Antibody substitutions against a PemK/MazF family toxin

The target is a type II toxin-antitoxin system PemK/MazF family toxin from Bacillales.

Target sequence: MMEMEKKASFRNGKQIQMFVKRGELWRADLSGLDAFNRREVILLILQNDMGNRFSPTSIAVLSAKEDQEDDQYIETIYRKTSYGFLKIRLDVCQLSTIDKRGRLIERLGRVNDRILENIERKYAVLLKGA

Starting antibody Fv, numbered sequentially along each chain: VH: QVQLVQSGAEVKKPGSSVKVSCKASGGTSSYDEYSWVRQAPGQGLEWMGSILMDKGLANYAQKFQGRVTITADESTSTAYMELSSLRSEDTAVYYCARVNLFYLKHWGQGTLVTVSS VL: DIQMTQSPSSVSASVGDRVTITCRASQGIKKNLNWYQQKPGKAPKLLIYAASYLQSGVPSRFSGSGSGTDFTLTISSLQPEDFATYYCQQPKLPWTFGQGTKVEIK

In silico complex, binder last:
Amino acid sequence: MMEMEKKASFRNGKQIQMFVKRGELWRADLSGLDAFNRREVILLILQNDMGNRFSPTSIAVLSAKEDQEDDQYIETIYRKTSYGFLKIRLDVCQLSTIDKRGRLIERLGRVNDRILENIERKYAVLLKGA
Amino acid sequence: QVQLVQSGAEVKKPGSSVKVSCKASGGTSSYDEYSWVRQAPGQGLEWMGSILMDKGLANYAQKFQGRVTITADESTSTAYMELSSLRSEDTAVYYCARVNLFYLKHWGQGTLVTVSS
Amino acid sequence: DIQMTQSPSSVSASVGDRVTITCRASQGIKKNLNWYQQKPGKAPKLLIYAASYLQSGVPSRFSGSGSGTDFTLTISSLQPEDFATYYCQQPKLPWTFGQGTKVEIK
């Protein structure tokens, strides 16, 4: 796994993270992609690691819009970082396919399985027909 | 739209303390981290510390550690900065500002604190 | 702590001039660099975040560039309302500002 990540990164001739893992938090540039015209967001990689290994893209949950009200689809996490203690609000309604090489700026860490389970439960509610 | 309104100007004697308030209104609860930045007359901006309001977790610049206390009252959306053992060098405008990810987007009007020797 | 050094300390310029302000970090900060404008008696106003992203409502004559340790704010054609002091700032703890660059009318 680590060896493949190194080879993919080198093969493209750039020092960018070609490989991501499920549960990683990233700063990302969404210029031209975001429905709300945001530039920088925080996102959580949700795609499983088999998909992450072999695709130039990944599937991610985006942070909520500035000033968006909390609701049942917002998963709030708190993360100690070198920037301070961050409050990160992930909006499960903002599911996006993102280009790993072109959009990922900086890895902020990786959440635990409890957070991923919470997000999965929110998707179960969101995607339930009746 | 977020508005930050700070308490009024104060004149203090050396050795005393000052507590400046910053009330947030408008917007939502989506971002509840606030920074305090001061500016001495004719000088640059100096970060003092910040607080995550709903957790009451504060960070302090080393220079102010031991003299500054930053607190918050989530129920009134108000942050406070208290600076003790005041010296003439503490004469400055004290700003509060709302943290938006990694920058300061919304700023209060500033509070002038004058420490007369 | 990360020291932020701005150059020049002041600049005298005329309306229509191109103005360039530099900011140097004492260690690498990637693109973690913000620019603020401050007019006398007013709170600072965010211009640029993440080195190059223009804040909503800021005129397109402002631009930012750089990464690592060296950053630049450029005003392509100075306007009367641009006479102010400009600060760079980095957001790793402890947050630090550059000392400021005053842009004055010539």

All structures and binding effects here are predicted by computation, and none has been measured.

Q: In CDR-H3, heavy-chain N100 hydrogen-bonds to target E66. In CDR-L1, light-chain N32 hydrogen-bonds to target R27 and Y83. What follows from heavy-chain N100Y and light-chain N32S?

A: The pair is expected to enhance affinity and becomes the reference, the best design so far. Y100 packs against E66, while S32 keeps both hydrogen bonds. Heavy-chain F102 also reaches target I42 and L108, so closer hydrophobic packing may explain the gain.

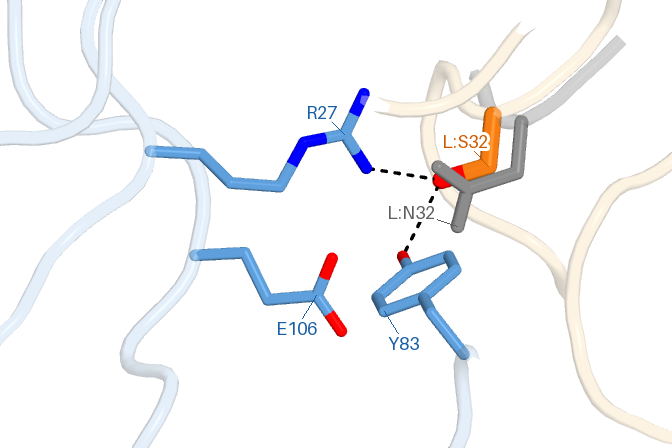
Light-chain N32S near target R27, Y83 and E106, with the old side chain gray, the new one orange and target residues blue. The close-ups each come from a single predicted structure, whose polar contacts are dashed; only those that persist from model to model count as bonds in the text.

Q: Heavy-chain D54, in CDR-H2, hydrogen-bonds to target Y78 and forms a salt bridge with K87. Heavy-chain L101, in CDR-H3, lies against target E40 and I42. What does D54T/L101F do?

A: Predicted binding hardly moves, and the reference stays. T54 retains only the hydrogen bond, and F101 only the I42 contact. The salt bridge appears dispensable, unless other packing compensates.

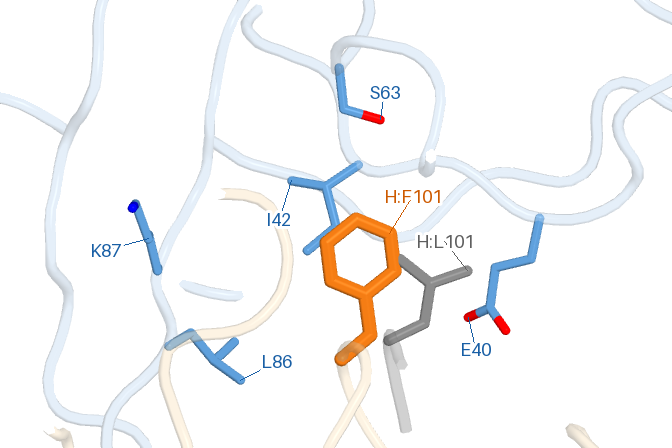
Heavy-chain L101F beside target E40, I42, S63, L86 and K87.

Q: In CDR-H1, heavy-chain S29 has no stable contact and S30 rests on target R89. How does S29F/S30G fare?

A: It is computed to be neutral and is not kept. Neither new residue engages the target, suggesting that these side chains contribute little.

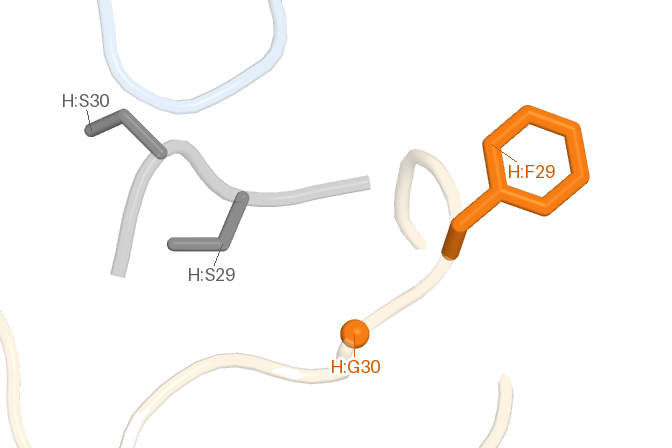
Heavy-chain S29F/S30G, with the old binder overlaid on the new pose and no target residue near enough to draw.

Q: Heavy-chain E33 (CDR-H1) grazes target F85, and heavy-chain Y100 packs against target E66. Light-chain Y53 (CDR-L2) hydrogen-bonds to target D29 and contacts R39. What about heavy-chain E33Y/Y100F with light-chain Y53S?

A: The predicted effect is negligible, so the reference stands. Y33 only brushes the target, F100 still covers E66, and S53 keeps R39 but loses D29. Neither original tyrosine hydroxyl seems essential.

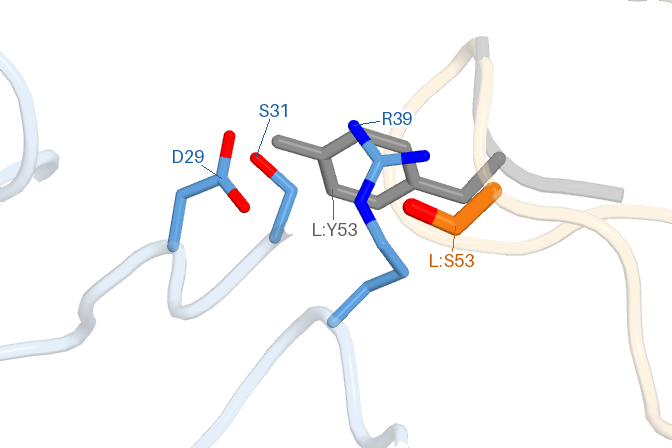
Light-chain Y53S with target D29, S31 and R39.

Q: Heavy-chain R98 (CDR-H3) forms a salt bridge with target E66, and light-chain framework Y49 leans on target R39. Light-chain L93 (CDR-L3) packs against target Y83 and G84 and makes a backbone hydrogen bond with S82. What comes of heavy-chain R98S with light-chain Y49L/L93P?

A: This step is predicted to diminish binding sharply and is discarded. S98 loses the salt bridge, L49 scarcely reaches R39, and P93 keeps only Y83. Proline has no amide hydrogen to donate, which may explain the missing backbone bond, but any of these losses could matter.

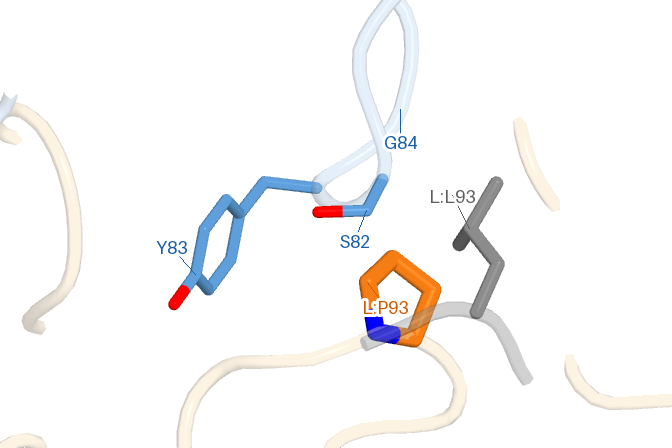
Light-chain L93P at target S82, Y83 and G84.

Q: Heavy-chain L57 (CDR-H2) sits against target F85. Light-chain K92 (CDR-L3) contacts target Y83 and pairs with E106. What happens with heavy-chain L57I and light-chain K92V?

A: Affinity is expected to stay about level, and the reference is unchanged. I57 preserves the F85 contact, and V92 packs against S82 and Y83. Light-chain K30 takes over the E106 salt bridge, perhaps offsetting the lost charge.

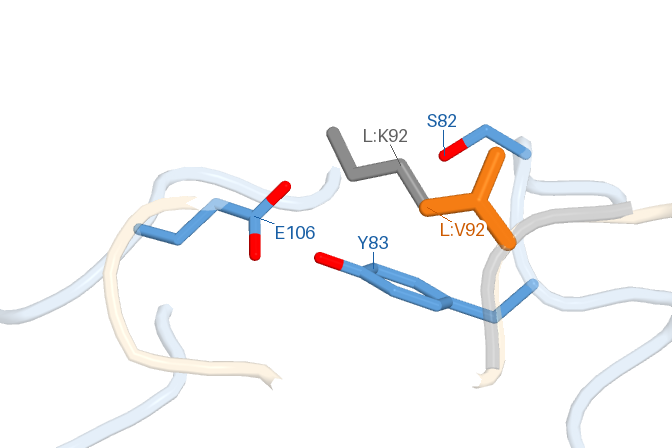
Light-chain K92V near target S82, Y83 and E106.

Q: Heavy-chain K55 (CDR-H2) lies along target Y78, and light-chain Y49 along target R39. Where do heavy-chain K55Y and light-chain Y49D lead?

A: The combination is computed to be unfavorable and is dropped. Y55 touches both Y78 and F85. D49 gains a salt bridge with R39 but sits near the like-charged E40, and heavy-chain R98 loses its bridge to E66. Repulsion and that loss plausibly outweigh the gains.

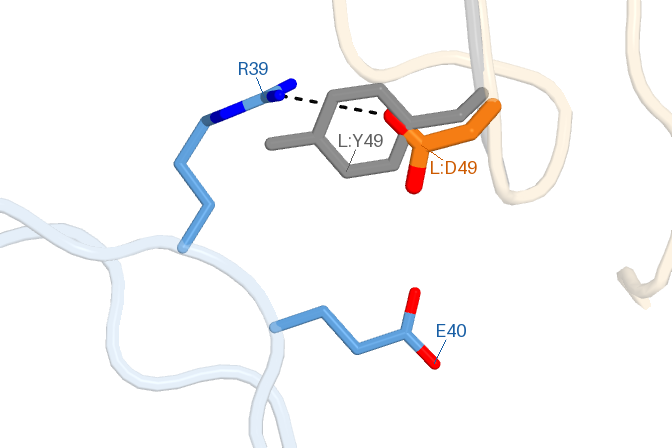
Light-chain Y49D beside target R39 and E40.

Q: In CDR-L1, light-chain K30 skims target I105 and E106, while K31 has no lasting contact. Light-chain K92 still meets target Y83 and E106. What does K30I/K31R/K92Y bring?

A: The predicted effect is positive, and this becomes the reference. I30 packs against E106. R31 forms salt bridges with D29 and E40 and touches I105, despite lying near the positive R27. Y92 hydrogen-bonds to Y83 and E106 and contacts S82. Arginine's reach and tyrosine's broad ring could both help, though neither is tested alone.

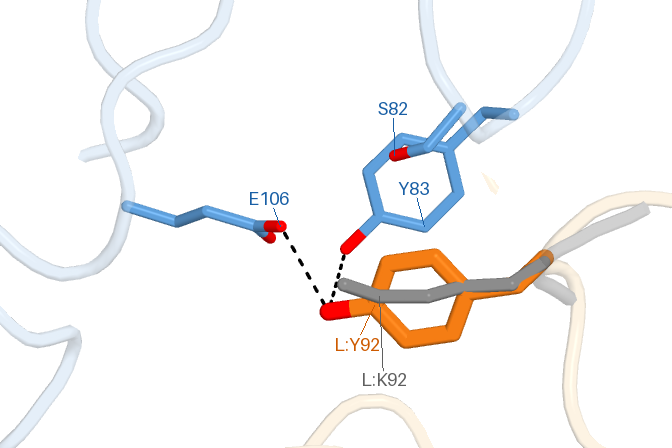
Light-chain K92Y among target S82, Y83 and E106.

Q: Heavy-chain D32 (CDR-H1) holds no steady contact, and heavy-chain K55 rests on target Y78. Light-chain Y53 hydrogen-bonds to target D29 and S31 and touches R39. What is the effect of heavy-chain D32Y/K55L with light-chain Y53L?

A: Together they are predicted to boost binding, and all are carried into a new reference. L55 stays on Y78, and L53 packs against D29 and R39. Y32 hydrogen-bonds to the D67 backbone, while heavy-chain T28 and Y31 gain hydrogen bonds to D67 and D70, respectively. Removing a negative charge may let CDR-H1 settle against this acidic target loop.

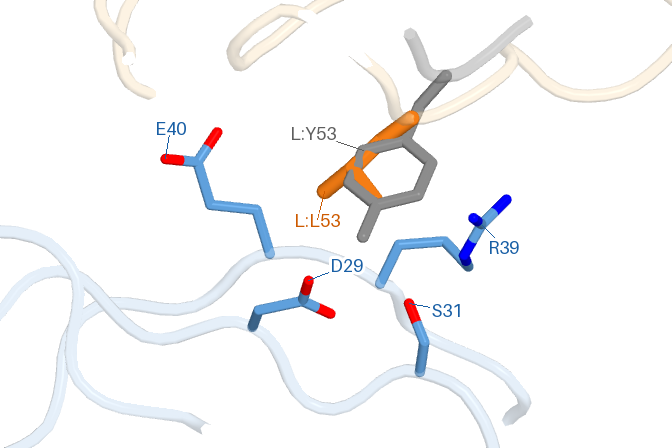
Light-chain Y53L with target D29, S31, R39 and E40.

Q: Heavy-chain Y31 (CDR-H1) packs against target E69, D70 and R89 and hydrogen-bonds to D70 and K87. Heavy-chain Y100 now packs against target E66 and bonds to its backbone. How does Y31W/Y100Q turn out?

A: It is expected to reduce affinity and is set aside. W31 makes no stable contact, Q100 keeps only the packing, and heavy-chain T28 and Y32 release D67. Tryptophan, bulkier and lacking a hydroxyl, may fit this loop poorly.

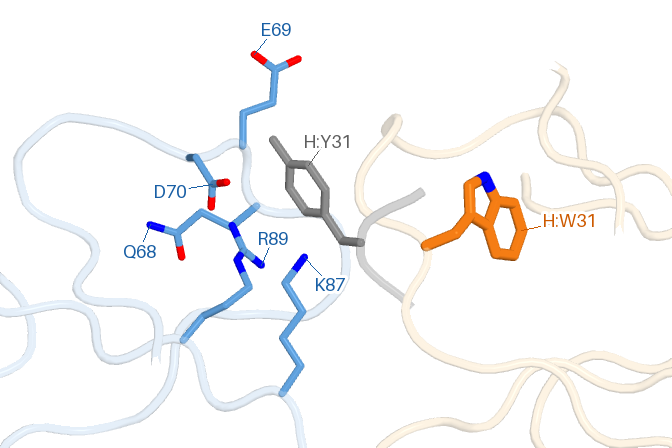
Heavy-chain Y31W near target Q68, E69, D70, K87 and R89.

Q: Heavy-chain Y32 bonds to the backbone of target D67. Light-chain G28 (CDR-L1) and S52 (CDR-L2) have no regular contacts. What results from heavy-chain Y32D with light-chain G28Y/S52W?

A: The predicted effect is negative, so the reference holds. Y28 finds no partner, and W52 merely grazes D29. D32 loses D67, and neighboring CDR-H1 bonds to D67 and D70 disappear, consistent with aspartate being unwelcome beside an acidic loop.

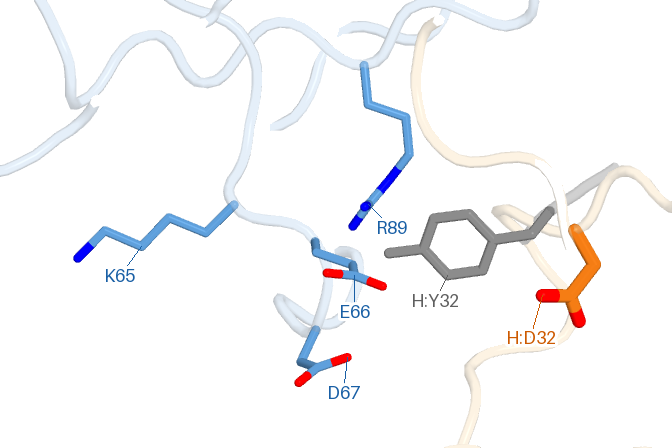
Heavy-chain Y32D beside target K65, E66, D67 and R89.

Q: Heavy-chain Y31 spans target E69, D70, K87 and R89, heavy-chain L55 touches target Y78, and light-chain I29 (CDR-L1) contacts nothing consistently. What about heavy-chain Y31K/L55S with light-chain I29M?

A: This is computed to be unfavorable and is not adopted. K31 gains a salt bridge with D70 but gives up E69 and R89. S55 leaves Y78, and M29 adds no contact. One charge pair apparently cannot replace the lost packing.

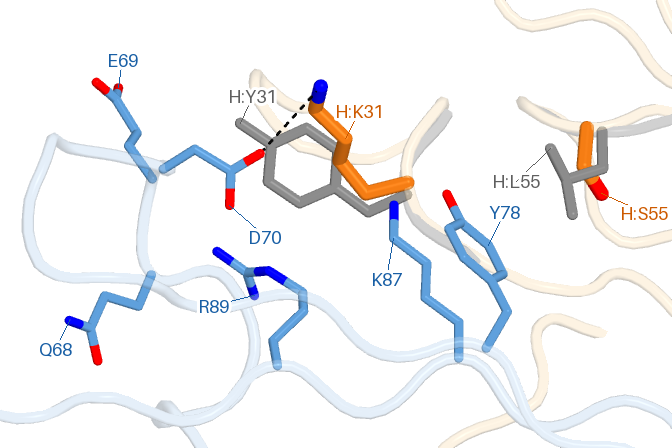
Heavy-chain Y31K/L55S with target Q68, E69, D70, Y78, K87 and R89.

Q: Heavy-chain F102 (CDR-H3) nestles among target R27, I42, Y83, L86 and L108. Heavy-chain D54 engages target Y78 and K87, while light-chain I29 has no partner. What do heavy-chain D54E/F102V and light-chain I29W do?

A: They are expected to reduce affinity greatly, and the reference remains. E54 preserves the aspartate's contacts and W29 makes none, but V102 reaches only Y83. Underfilling this largely hydrophobic site is the likeliest cause, although CDR-H1 also loses contacts.

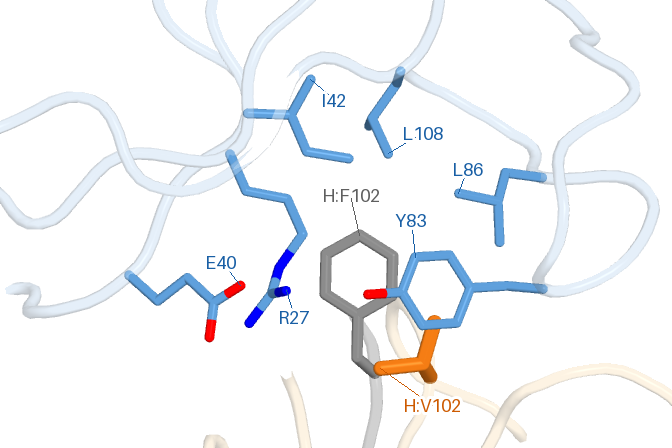
Heavy-chain F102V amid target R27, E40, I42, Y83, L86 and L108.

Q: Heavy-chain Y31 lies across target E69, D70 and R89, and heavy-chain K105 (CDR-H3) pairs with target E66. Light-chain I30 touches target E106. What follows from heavy-chain Y31N/K105E with light-chain I30K?

A: The step is predicted to diminish binding and is left behind. K30 gains a salt bridge with E106, but N31 retains only its backbone bond to K87, and E105 puts negative charge beside E66. Lost packing and repulsion probably both contribute.

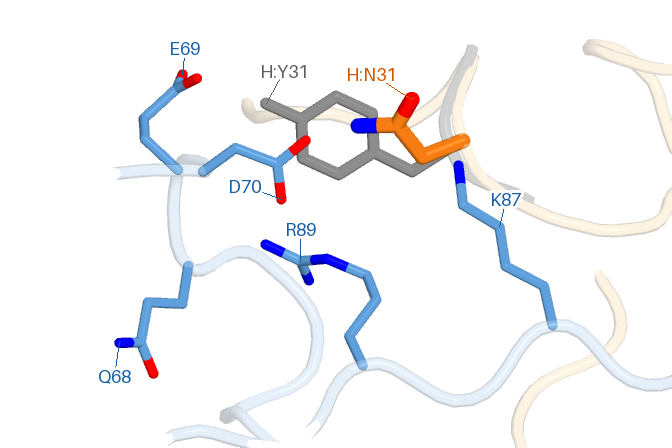
Heavy-chain Y31N near target Q68, E69, D70, K87 and R89.

Q: Heavy-chain S30 just brushes target K87. Light-chain Y92 contacts target S82 and hydrogen-bonds to Y83 and E106. How do heavy-chain S30A and light-chain Y92S compare?

A: Little change in binding is predicted, and the reference stays. A30 has no stable contact, and S92 only skims S82 and Y83. The contacts do not explain this tolerance, which suggests that Y92 was not the main source of the earlier gain.

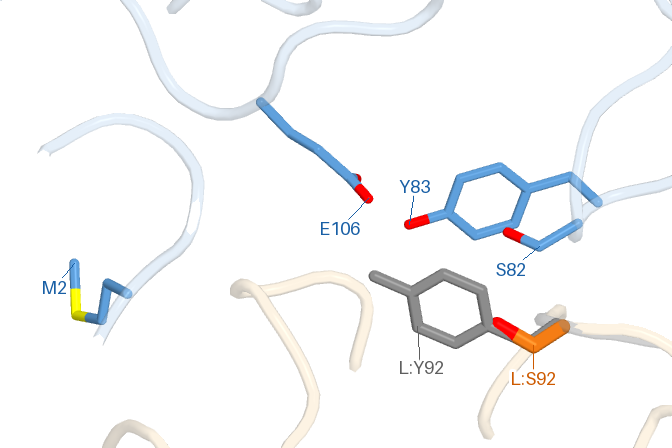
Light-chain Y92S with target M2, S82, Y83 and E106.

Q: Heavy-chain L52 (CDR-H2) packs against target Y78 and K87. Light-chain L53 meets target D29 and R39, and L93 holds target S82, Y83 and G84. What comes of heavy-chain L52F with light-chain L53I/L93V?

A: The predicted effect is negative, and the substitutions are dropped. I53 and V93 keep their predecessors' contacts. F52 trades Y78 for F85, and heavy-chain D54 loses packing against Y78 and K87, so the larger ring may crowd CDR-H2.

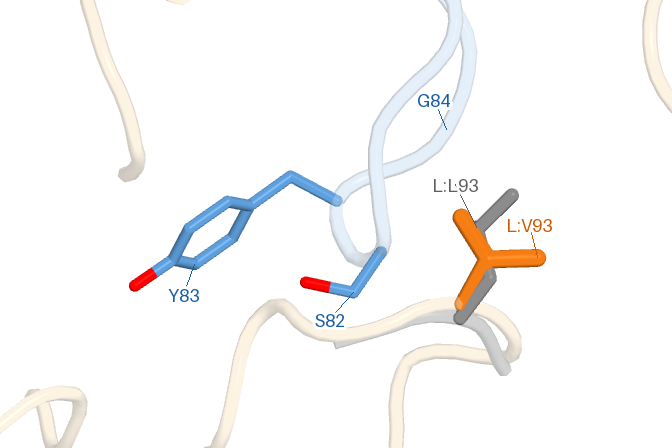
Light-chain L93V at target S82, Y83 and G84.

The best design combines heavy-chain D32Y/K55L/N100Y with light-chain K30I/K31R/N32S/Y53L/K92Y. Its modelled interface is confident, and it is expected to enhance affinity greatly over the start.

Final sequence: VH: QVQLVQSGAEVKKPGSSVKVSCKASGGTSSYYEYSWVRQAPGQGLEWMGSILMDLGLANYAQKFQGRVTITADESTSTAYMELSSLRSEDTAVYYCARVYLFYLKHWGQGTLVTVSS VL: DIQMTQSPSSVSASVGDRVTITCRASQGIIRSLNWYQQKPGKAPKLLIYAASLLQSGVPSRFSGSGSGTDFTLTISSLQPEDFATYYCQQPYLPWTFGQGTKVEIK

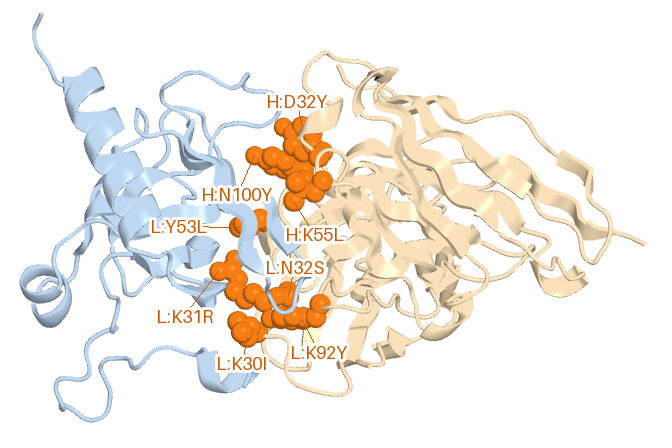
The final complex, with the target pale blue, the binder pale orange and side chains differing from the start as orange spheres.

Although no substitution is tested alone, the predictions favor a large aromatic at heavy-chain 102, filling the site around target I42, Y83 and L86. Along the acidic target loop from E66 to D70, they favor heavy-chain tyrosines at 31 and 32, a ring at 100, and positive charges at 98 and 105. Heavy-chain leucines at 52 and 55 suit target Y78. On the light chain, they favor R31 near target D29, a small hydrogen-bonding residue at 32, and a backbone at 93 able to bond with target S82. Heavy-chain 30 and light-chain 92 appear tolerant. The predictions argue against acidic side chains near target E40 or the acidic loop, a small residue at heavy-chain 102, extra bulk at heavy-chain 52, and proline at light-chain 93.